# Side-chain replacements in a minibinder against HypA

The starting design is a 65-residue minibinder modelled against the hydrogenase maturation factor HypA from Thermoplasmata. It lies along the target's C-terminal strand, pairing backbone to backbone, and reaches across to the N-terminal helix.

Target sequence: MHEFSVMSQIIDGLIEESKKWNAVKVEEVFLDLGDFTMLGEEQLKFSYEILSKDTILQGSTLTINHVKGTIECDCGFKGEMSPSEDSPHRIVPILECPKCRGPARIVNGRECTIKNLRLVVPDV

Starting design: QPPVVEEEPEPTEYEVGGLTIRPYTKKRVYPEDEIEIDGKKYRRYLAEYEFSVEINPEALEEQNQ

In silico complex, binder last:
């Protein structure tokens, strides 16, 4: 499950950062999910719930925001584009430039990014 | 005063199991409200990060087989 592998790396990173804070609790994690990752939100949330158990992240809320992907083309087009619907099992999106129908390249939207954490830290 | 998060040198991206990890050291911190837990005082912080995981398309295709 691709979502599990991605979430495992995210969880490892979150734990490392939370320890640097001497945090006692993580309340919320905010994640931007790029449309071109082809990852399922529900599967990511499920993986988060499993992997966060017995860590400083236990009981926290994962908030996922979807980020539209952007592409560019040799014809000069740059813009937002949605992945194709006709390949639900395809991991790699099929992209054609909407202007010239030539091959499009992904500029943004291929990442799953932690943008924010809400942390609880002792008030010294 | 909120803790000052010292920025480290720009991180080097690396690969793990077909994933490209981009740990990011530039962060901003926004202090929020105080709260009490079991009679002790704590403060919430909203911390900004840019920690990214990118999936290499070839690795995804291999896992899907």
């Amino acid at each position: 499950m691709h979502e599990f592998s991605v979430m495992s790396q995210i969880i490892d990173g979150l734990i490392e950062e939370s320890k640097k804070w001497n945090a006692v609790k993580v309340e919320e994690v905010f994640l931007d999910l790029g449309d071109f990752t082809m990852l399922g939100e529900e599967q990511l949330k499920f993986s988060y719930e499993i992997l966060s158990k017995d860590t400083i992240l236990q009981g926290s809320t994962l908030t996922i925001n979807h980020v539209k992907g952007t592409i560019e083309c040799d014809c000069g087009f740059k813009g937002e584009m949605s992945p194709s619907e006709d390949s639900p099992h395809r991991i790699v999106p099929i992209l054609e430039c909407p202007k010239c129908r030539g091959p499009a390249r992904i500029v943004n939207g291929r990442e799953c990014t932690i943008k924010n954490l809400r942390l609880v830290v002792p008030d010294v | 005063q909120p803790p000052v998060v010292e920025e480290e040198p720009e991180p080097t991206e690396y690969e793990v199991g077909g994933l490209t990890i981009r740990p990011y050291t530039k962060k901003r911190v926004y202090p929020e409200d105080e709260i009490e837990i079991d009679g002790k005082k704590y403060r919430r912080y909203l911390a900004e990060y840019e920690f990214s995981v990118e999936i290499n398309p070839e690795a995804l295709e291999e896992q899907n087989q």

The binder's fifth and sixth strands and their connecting loop hydrogen-bond to the target between Cys112 and Asp123. Binder side chains cover target Val6, Gln9, Gly13, Glu17 and Trp21, and salt bridges flank the paired strands. All structures and effects described here are computed, and none is confirmed by experiment.

Each mutant is compared with the parent sequence, meaning the best design so far. Target residues are labelled as such, and all others belong to the binder.

## p.Ala47Met + p.Glu50Asn

Ala47, in the fifth strand, touches target Trp21 and pairs with target Leu117, while loop residue Glu50 only grazes the target strand. The takeaway for this pair is that predicted binding improves, and the mutant becomes the parent sequence.

Met47 keeps the pairing and spans target Glu17, Trp21 and Leu117. Asn50 hydrogen-bonds to target Ile114 and Lys115. Fuller packing by the flexible methionine, closer strand pairing, or both could explain the gain.

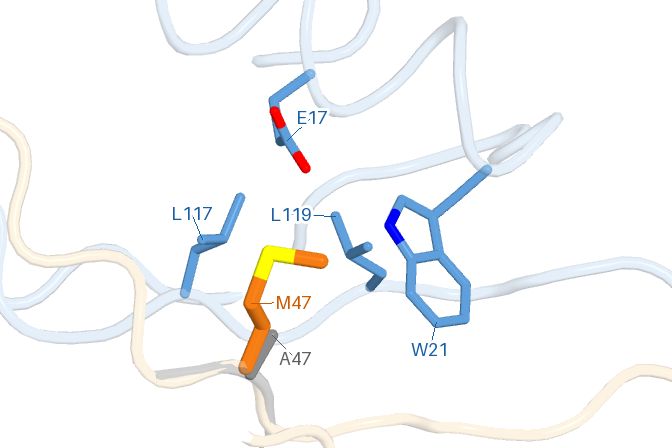
The p.Ala47Met site, with the old side chain gray, the new one orange, and target Glu17, Trp21, Leu117 and Leu119 blue. Each close-up shows one of several predicted models, with close polar atoms joined by dashes; the discussion ignores those that don't recur across predictions.

## p.Arg44Asn + p.Tyr45Gln + p.Val53His

Arg44 forms a salt bridge with target Glu27, Tyr45 rests on target Val121, and Val53, in the sixth strand, meets target Val6. As long as these replacements are included, the binder is predicted to fall far short of the parent sequence.

No reliable binding arrangement emerges. Removing a charge pair while making two packing positions more polar may be responsible.

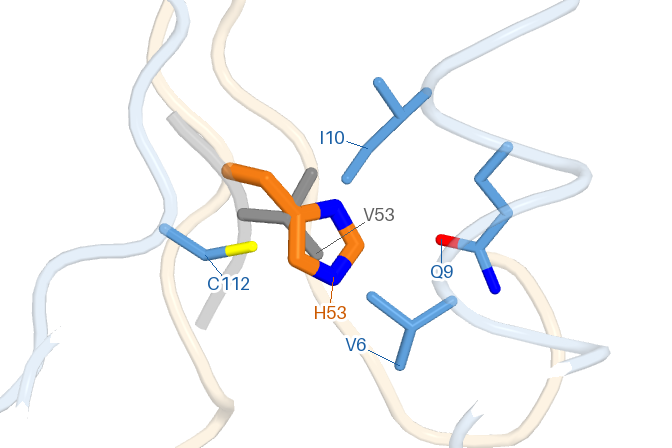
The p.Val53His site with target Val6, Gln9, Ile10 and Cys112.

## p.Phe51Ile + p.Leu60Gln

Phe51 lies over target Gly13, and Leu60, in the binder's helix, contacts target His2 and Ile91. Given these replacements, the binder is expected to bind much worse.

Its placement becomes uncertain. Isoleucine may cover the space above glycine less well than a flat ring, and glutamine may suit target Ile91 poorly.

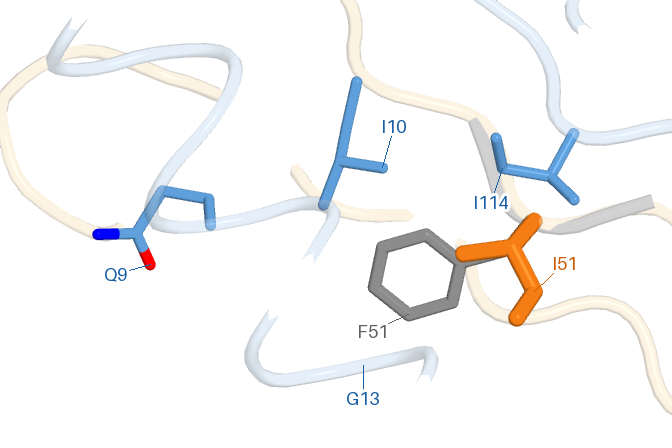
The p.Phe51Ile site with target Gln9, Ile10, Gly13 and Ile114.

## p.Val29Trp + p.Glu32Tyr + p.Val53Gly

In the fourth strand, Val29 touches target Trp21 and Glu32 forms a salt bridge with target Arg118. Val53 sits against target Val6. If these replacements are introduced, modelled binding weakens sharply.

The complex has no dependable structure. Glycine removes packing and favors strands poorly, although the lost charge or added aromatic bulk could also contribute.

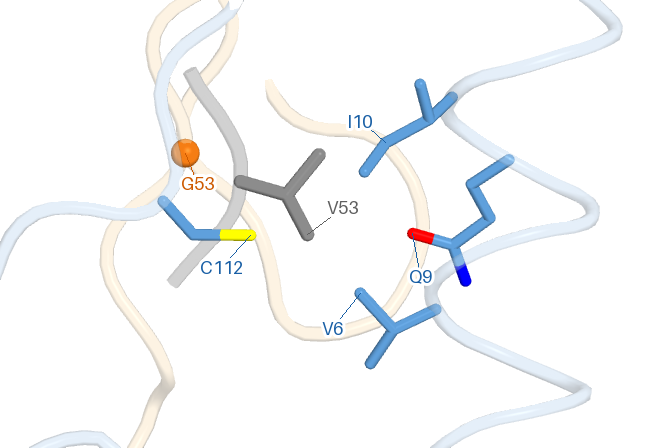
The p.Val53Gly site with target Val6, Gln9, Ile10 and Cys112.

## p.Glu32Asp + p.Ile35Val + p.Tyr45Trp

Glu32 pairs with target Arg118, Ile35 contacts target Val120, and Tyr45 contacts target Val121. When these replacements enter the binder, predicted affinity falls steeply.

Although each preserves its residue's chemical class, the binder no longer docks convincingly. The shorter aspartate and valine may miss their partners, or tryptophan may be too large.

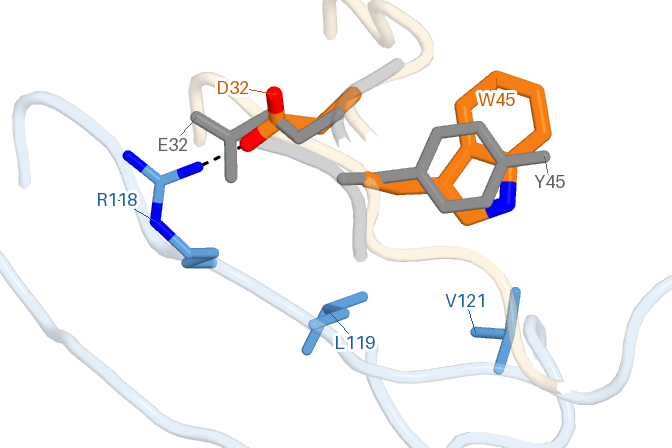
The p.Tyr45Trp + p.Glu32Asp sites with target Arg118, Leu119 and Val121.

## p.Glu6Ala + p.Arg43Lys + p.Tyr45Leu

Glu6, in the first strand, touches target Trp21. Arg43 forms a salt bridge with target Asp123, and Tyr45 meets target Val121. There is reason to expect that this set makes binding neither stronger nor weaker, and it is not carried forward.

Ala6 makes little contact and Lys43 loses the salt bridge, but Leu45 reaches both target Trp21 and Val121. This hydrophobic packing may offset the losses.

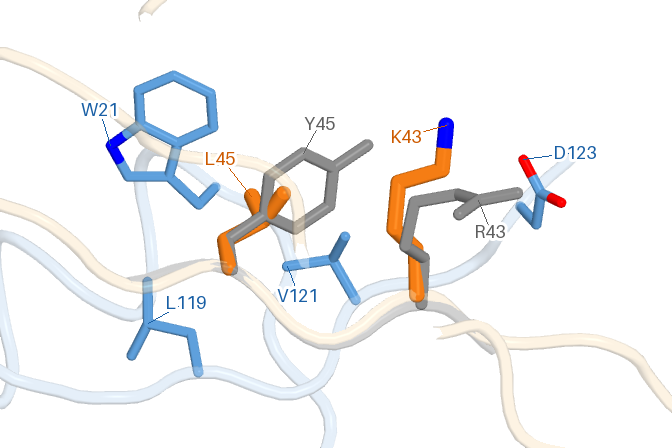
The p.Tyr45Leu + p.Arg43Lys sites with target Trp21, Leu119, Val121 and Asp123.

## p.Val16Tyr + p.Val53Trp + p.Glu54Trp

Val16 touches target Gln9, Val53 touches target Val6, and Glu54 forms a salt bridge with target Arg110. The takeaway here is that computed binding deteriorates greatly.

Tyr16 retains its contact, Trp53 shifts to target Ile10 and Ile114, and Trp54 meets target Arg110 without a complementary charge. Leu19 and Ile21 lose contacts with the target helix, suggesting that the added bulk disturbs the fit.

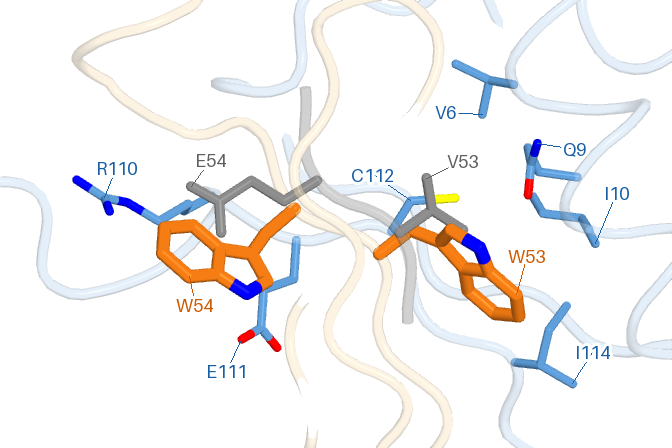
The p.Val53Trp + p.Glu54Trp sites with target Val6, Ile10, Arg110 and Ile114.

## p.Ile21Leu + p.Leu46Met + p.Ile55Asp

Ile21 contacts target Gln9, Leu46 sits loosely near target Phe30, and Ile55 nestles among target His2, Val6 and Leu39. As long as it carries this set, the binder is expected to underperform the parent sequence severely.

No trustworthy complex results. Placing a charged aspartate in the largely hydrophobic surroundings of position 55 is the likeliest cause, though it is not tested alone.

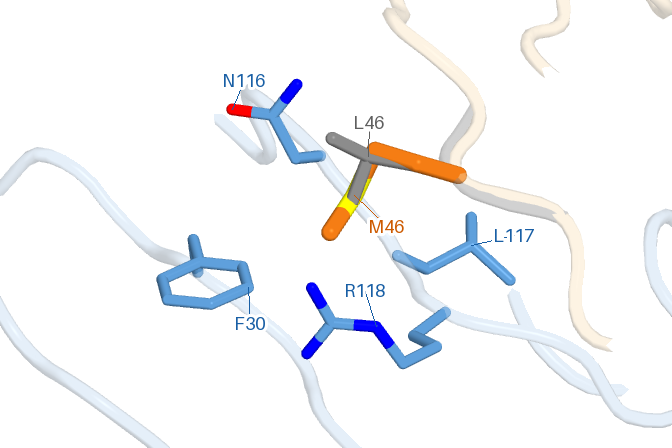
The p.Leu46Met site with target Phe30, Asn116, Leu117 and Arg118.

## p.Arg22Gly + p.Tyr45Thr + p.Glu54Asp

Arg22 and Glu54 form salt bridges with target Glu111 and Arg110, respectively, and Tyr45 leans on target Val121. If given these replacements, the binder is predicted to bind far worse.

Gly22 and Asp54 make no lasting contact, and Thr45 keeps only its backbone bond to target Leu119. These losses may add up, and glycine may also loosen the binder's third strand.

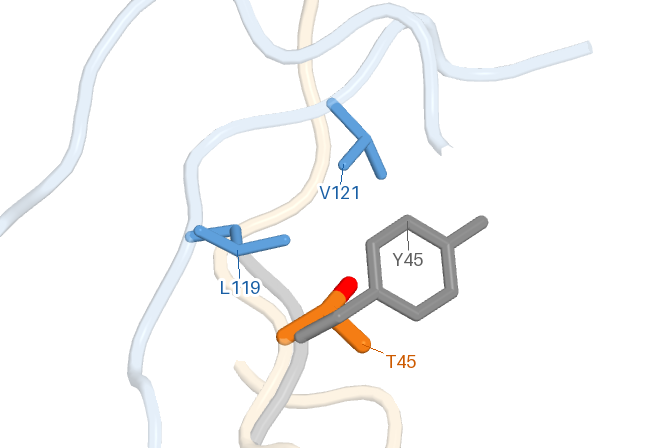
The p.Tyr45Thr site with target Leu119 and Val121.

## p.Asn50Gln + p.Glu54Ala + p.Glu61Met

Asn50 hydrogen-bonds to target Ile114 and Lys115, Glu54 pairs with target Arg110, and Glu61 has no consistent partner. If this set is introduced, predicted binding weakens.

Gln50 loses the hydrogen bonds, Ala54 trades the salt bridge for contact with target Glu111, and Met61 remains unengaged. Glutamine's extra methylene may fit the loop poorly, compounding the lost charge pair.

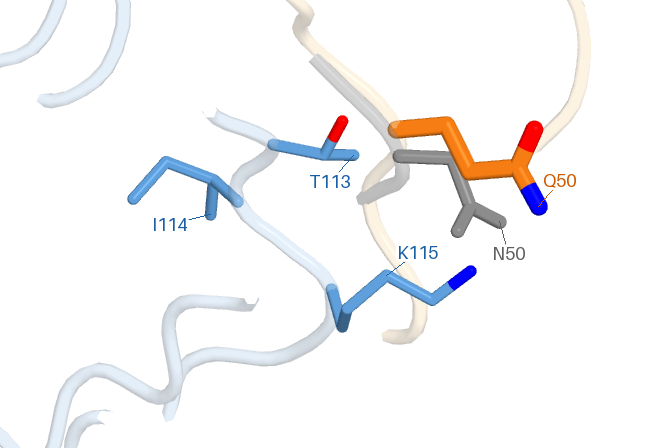
The p.Asn50Gln site with target Thr113, Ile114 and Lys115.

## p.Leu46Tyr + p.Glu54Lys + p.Pro57Ala

Leu46 only brushes the surface around target Phe30. Glu54 forms a salt bridge with target Arg110, which Pro57 scarcely reaches. When these replacements are made, computed affinity holds, and the parent sequence is retained.

Tyr46 lies against target Phe30, Asn116 and Arg118 and hydrogen-bonds to that asparagine. Lys54 loses the salt bridge, while Ala57 stays peripheral. A gain from the ring may balance a cost from the charge reversal.

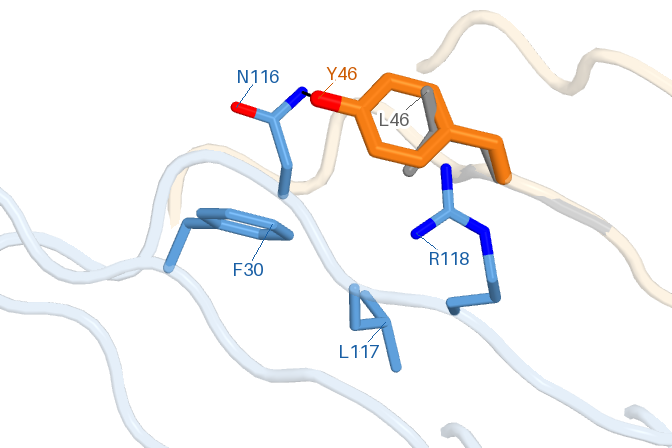
The p.Leu46Tyr site with target Phe30, Asn116, Leu117 and Arg118.

## p.Tyr49Pro + p.Asn50Tyr

Tyr49 contacts target Leu14, Glu17, Ile114 and Leu117, and both loop residues bond to the backbone of target Lys115. There is reason to expect that this pair makes binding much weaker.

The binder's position is left unresolved. Proline lacks both the aromatic ring and a backbone amide hydrogen, so it plausibly disrupts packing and pairing together. Losing Asn50 may add to the cost.

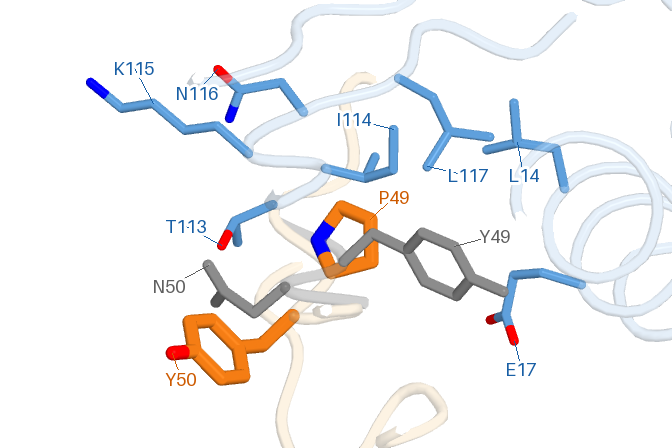
The p.Tyr49Pro + p.Asn50Tyr sites with target Leu14, Glu17, Ile114, Lys115 and Leu117.

## p.Val53His + p.Leu60Thr

Val53 contacts target Val6 and pairs with target Cys112, while Leu60 touches target His2 and Ile91. The takeaway for this mutant is that modelled binding deteriorates.

His53 loses both the packing and the backbone bond, and Thr60 disengages. Both sites appear to prefer more hydrophobic side chains, although their effects cannot be separated.

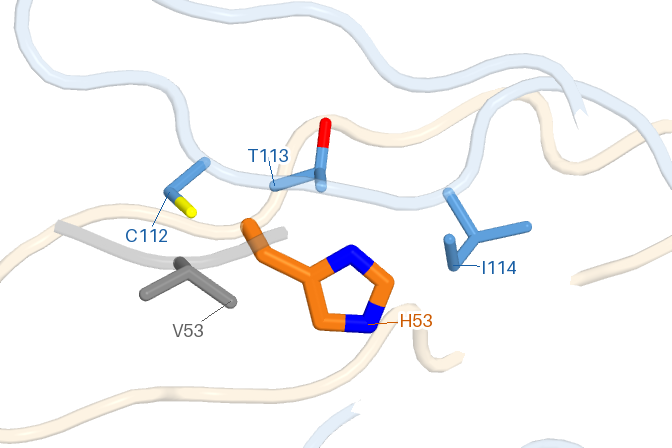
The p.Val53His site with target Cys112, Thr113 and Ile114, the old binder superimposed on the new pose.

## p.Tyr45Asn + p.Leu60Tyr + p.Glu61Leu

Tyr45 meets target Val121, Leu60 meets target His2 and Ile91, and Glu61 makes no stable contact. As long as these replacements are included, the binder is predicted to track the parent sequence closely, and they are not adopted.

Asn45 keeps its backbone bond but loses its packing, and Leu61 finds no partner. Tyr60 adds contact with target Val92 and a hydrogen bond to the backbone of target Thr37, which may compensate.

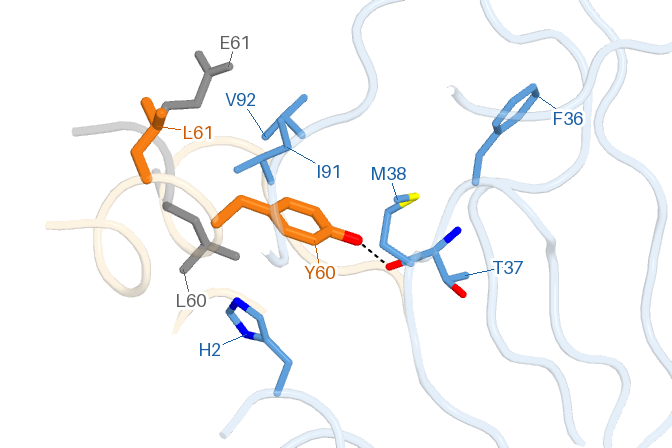
The p.Leu60Tyr + p.Glu61Leu sites with target His2, Thr37, Ile91 and Val92.

## p.Phe51Trp + p.Ser52Pro + p.Pro57Phe

Phe51 covers target Gly13, Ser52 hydrogen-bonds to target Glu111 and Thr113, and Pro57 grazes target Arg110. Given this set, the binder is expected to bind about as well as before, so the parent sequence stands.

Trp51 extends to target Leu14, Glu17 and Ile114, and Phe57 reaches target Thr37, Ile91, Val92 and Arg110. Pro52 forfeits the serine's hydrogen bonds, possibly cancelling the benefit of broader packing.

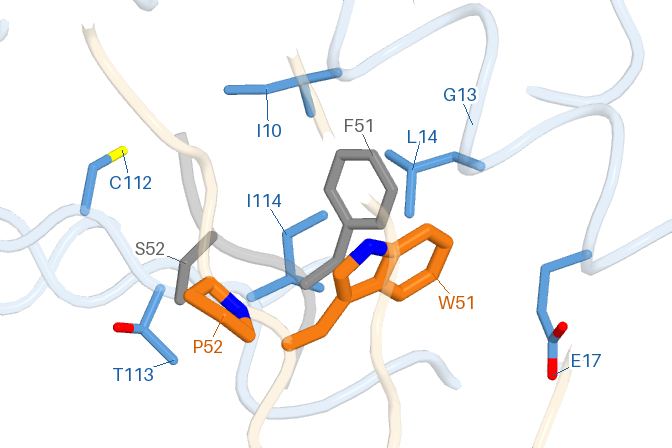
The p.Phe51Trp + p.Ser52Pro sites with target Gly13, Leu14, Glu17, Thr113 and Ile114.

## p.Arg44Leu + p.Tyr49Phe + p.Val53Arg

Arg44 pairs with target Glu27, Tyr49 hydrogen-bonds to the backbone of target Gly13, and Val53 touches target Val6. If these replacements are introduced, predicted binding weakens drastically.

The binder cannot be placed with confidence. A long, charged arginine probably suits the valine's site poorly, but the missing salt bridge and tyrosine hydroxyl may also matter.

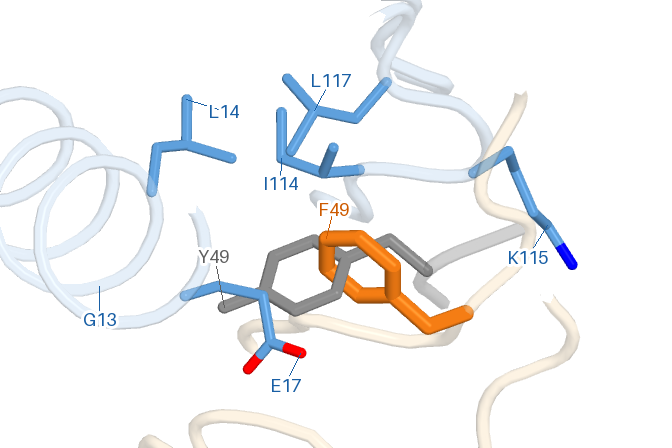
The p.Tyr49Phe site with target Gly13, Leu14, Glu17, Ile114 and Leu117.

## p.Pro23Arg + p.Lys27Arg + p.Met47Tyr

Pro23 has no regular target partner, Lys27 forms a salt bridge with target Glu17, and Met47 spans target Glu17, Trp21 and Leu117. When this set goes into the binder, computed affinity falls.

Arg23 gains a salt bridge with target Glu16, Arg27 keeps the existing one, and Tyr47 hydrogen-bonds to target Glu17 and reaches target Leu119. However, Asn50 loses its backbone bonds. The rigid ring may gain its contacts at the expense of the neighboring loop's fit.

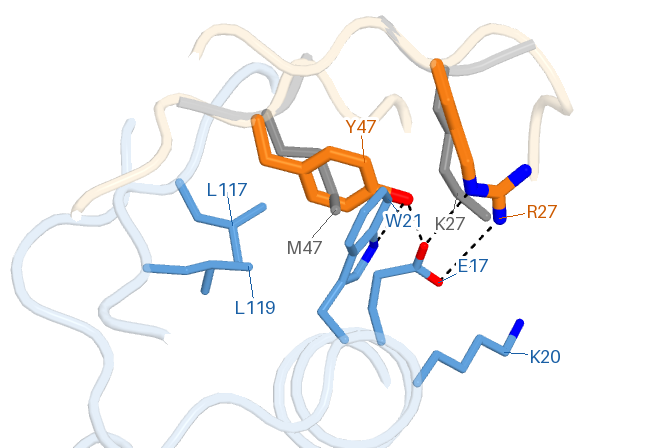
The p.Met47Tyr + p.Lys27Arg sites with target Glu17, Lys20, Trp21, Leu117 and Leu119.

## p.Glu34Ile + p.Lys41Arg + p.Leu46Phe

Glu34 sits near the like-charged target Asp123, to which Lys41 bonds through its backbone. Leu46 makes only glancing contact around target Phe30. There is reason to expect that these replacements make binding stronger, and all three pass into the parent sequence.

Ile34 removes the like-charge pairing, Arg41 adds a salt bridge with target Asp123, and Phe46 settles against target Phe30, Asn116 and Arg118. Better charge matching and aromatic packing may both contribute.

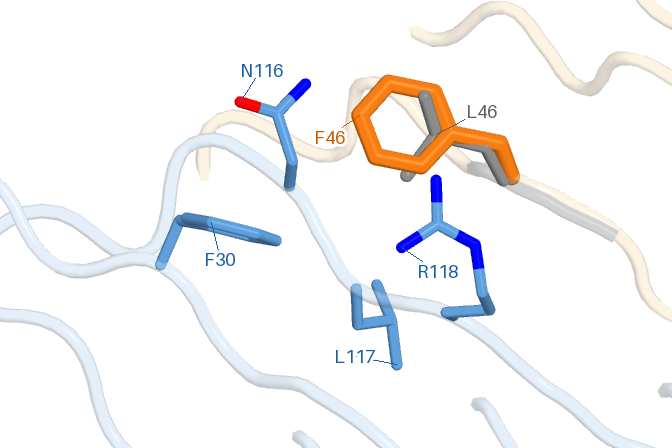
The p.Leu46Phe site with target Phe30, Asn116, Leu117 and Arg118.

## p.Pro23Arg + p.Thr25Gly + p.Lys27Val

Pro23, in the third strand, and Thr25, in the following loop, make no sustained target contact. Lys27 pairs with target Glu17. The takeaway for this set is that predicted binding improves, and it is carried forward.

Arg23 and Gly25 remain off the interface, and Val27 gives up the salt bridge and merely grazes target Trp21. Elsewhere, Phe51 gains target Ile114 and Val53 gains target Gln9, while Arg22 loses its salt bridge. The contacts do not clearly explain the gain, which might arise within the binder's own strands and turn.

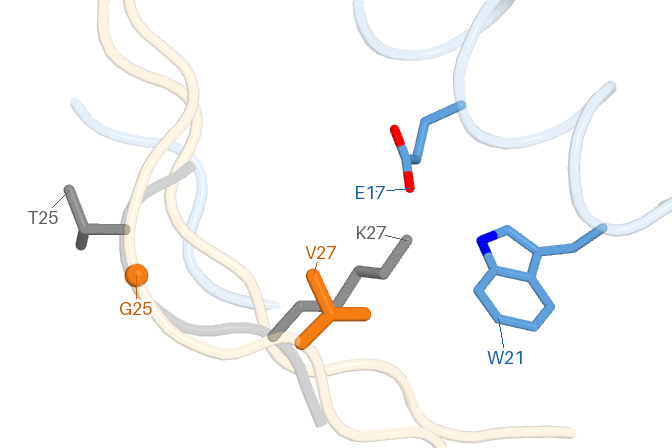
The p.Lys27Val + p.Thr25Gly sites with target Glu17 and Trp21.

## The final design and what HypA favors

The best design carries p.Pro23Arg + p.Thr25Gly + p.Lys27Val + p.Glu34Ile + p.Lys41Arg + p.Leu46Phe + p.Ala47Met + p.Glu50Asn. It is predicted to bind far better than the starting design, with a confidently modelled interface.

Final sequence: QPPVVEEEPEPTEYEVGGLTIRRYGKVRVYPEDIIEIDGKRYRRYFMEYNFSVEINPEALEEQNQ

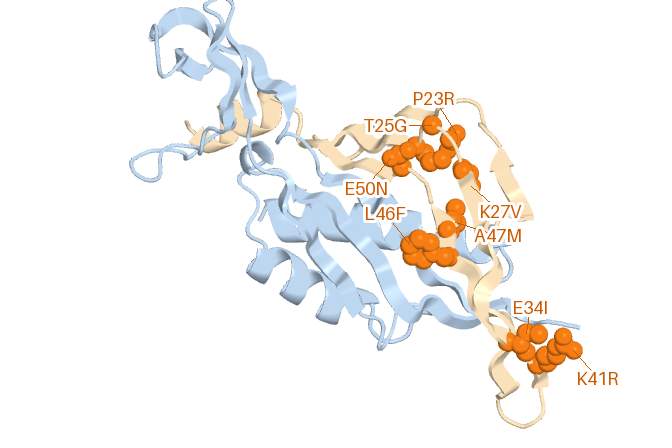
The final complex, with the target pale blue, the binder pale orange, and side chains that differ from the start as orange spheres.

The predictions favor a binder whose residues 41 to 53 pair with the target's C-terminal strand and pack closely on either side. The favored side chains are an aromatic ring at 46 against target Phe30, flexible methionine at 47 against target Trp21, tyrosine and asparagine at 49 and 50, and an aromatic ring at 51 over target Gly13. Compact hydrophobic residues at 53 and 55 suit target Val6, and leucine or tyrosine at 60 suits target Ile91.

Around this core, the models favor Arg41 and Arg43 near target Asp123, a neutral residue at 34, Arg44 opposite target Glu27, and Glu32 opposite target Arg118. Position 45 appears more permissive, accepting leucine or asparagine in some combinations.

Because replacements always come in groups, these preferences remain inferences. The predictions argue against proline at 49, aspartate at 55, tyrosine at 47 and, most consistently, exchanging Val53 for glycine or a bulky, polar or charged side chain.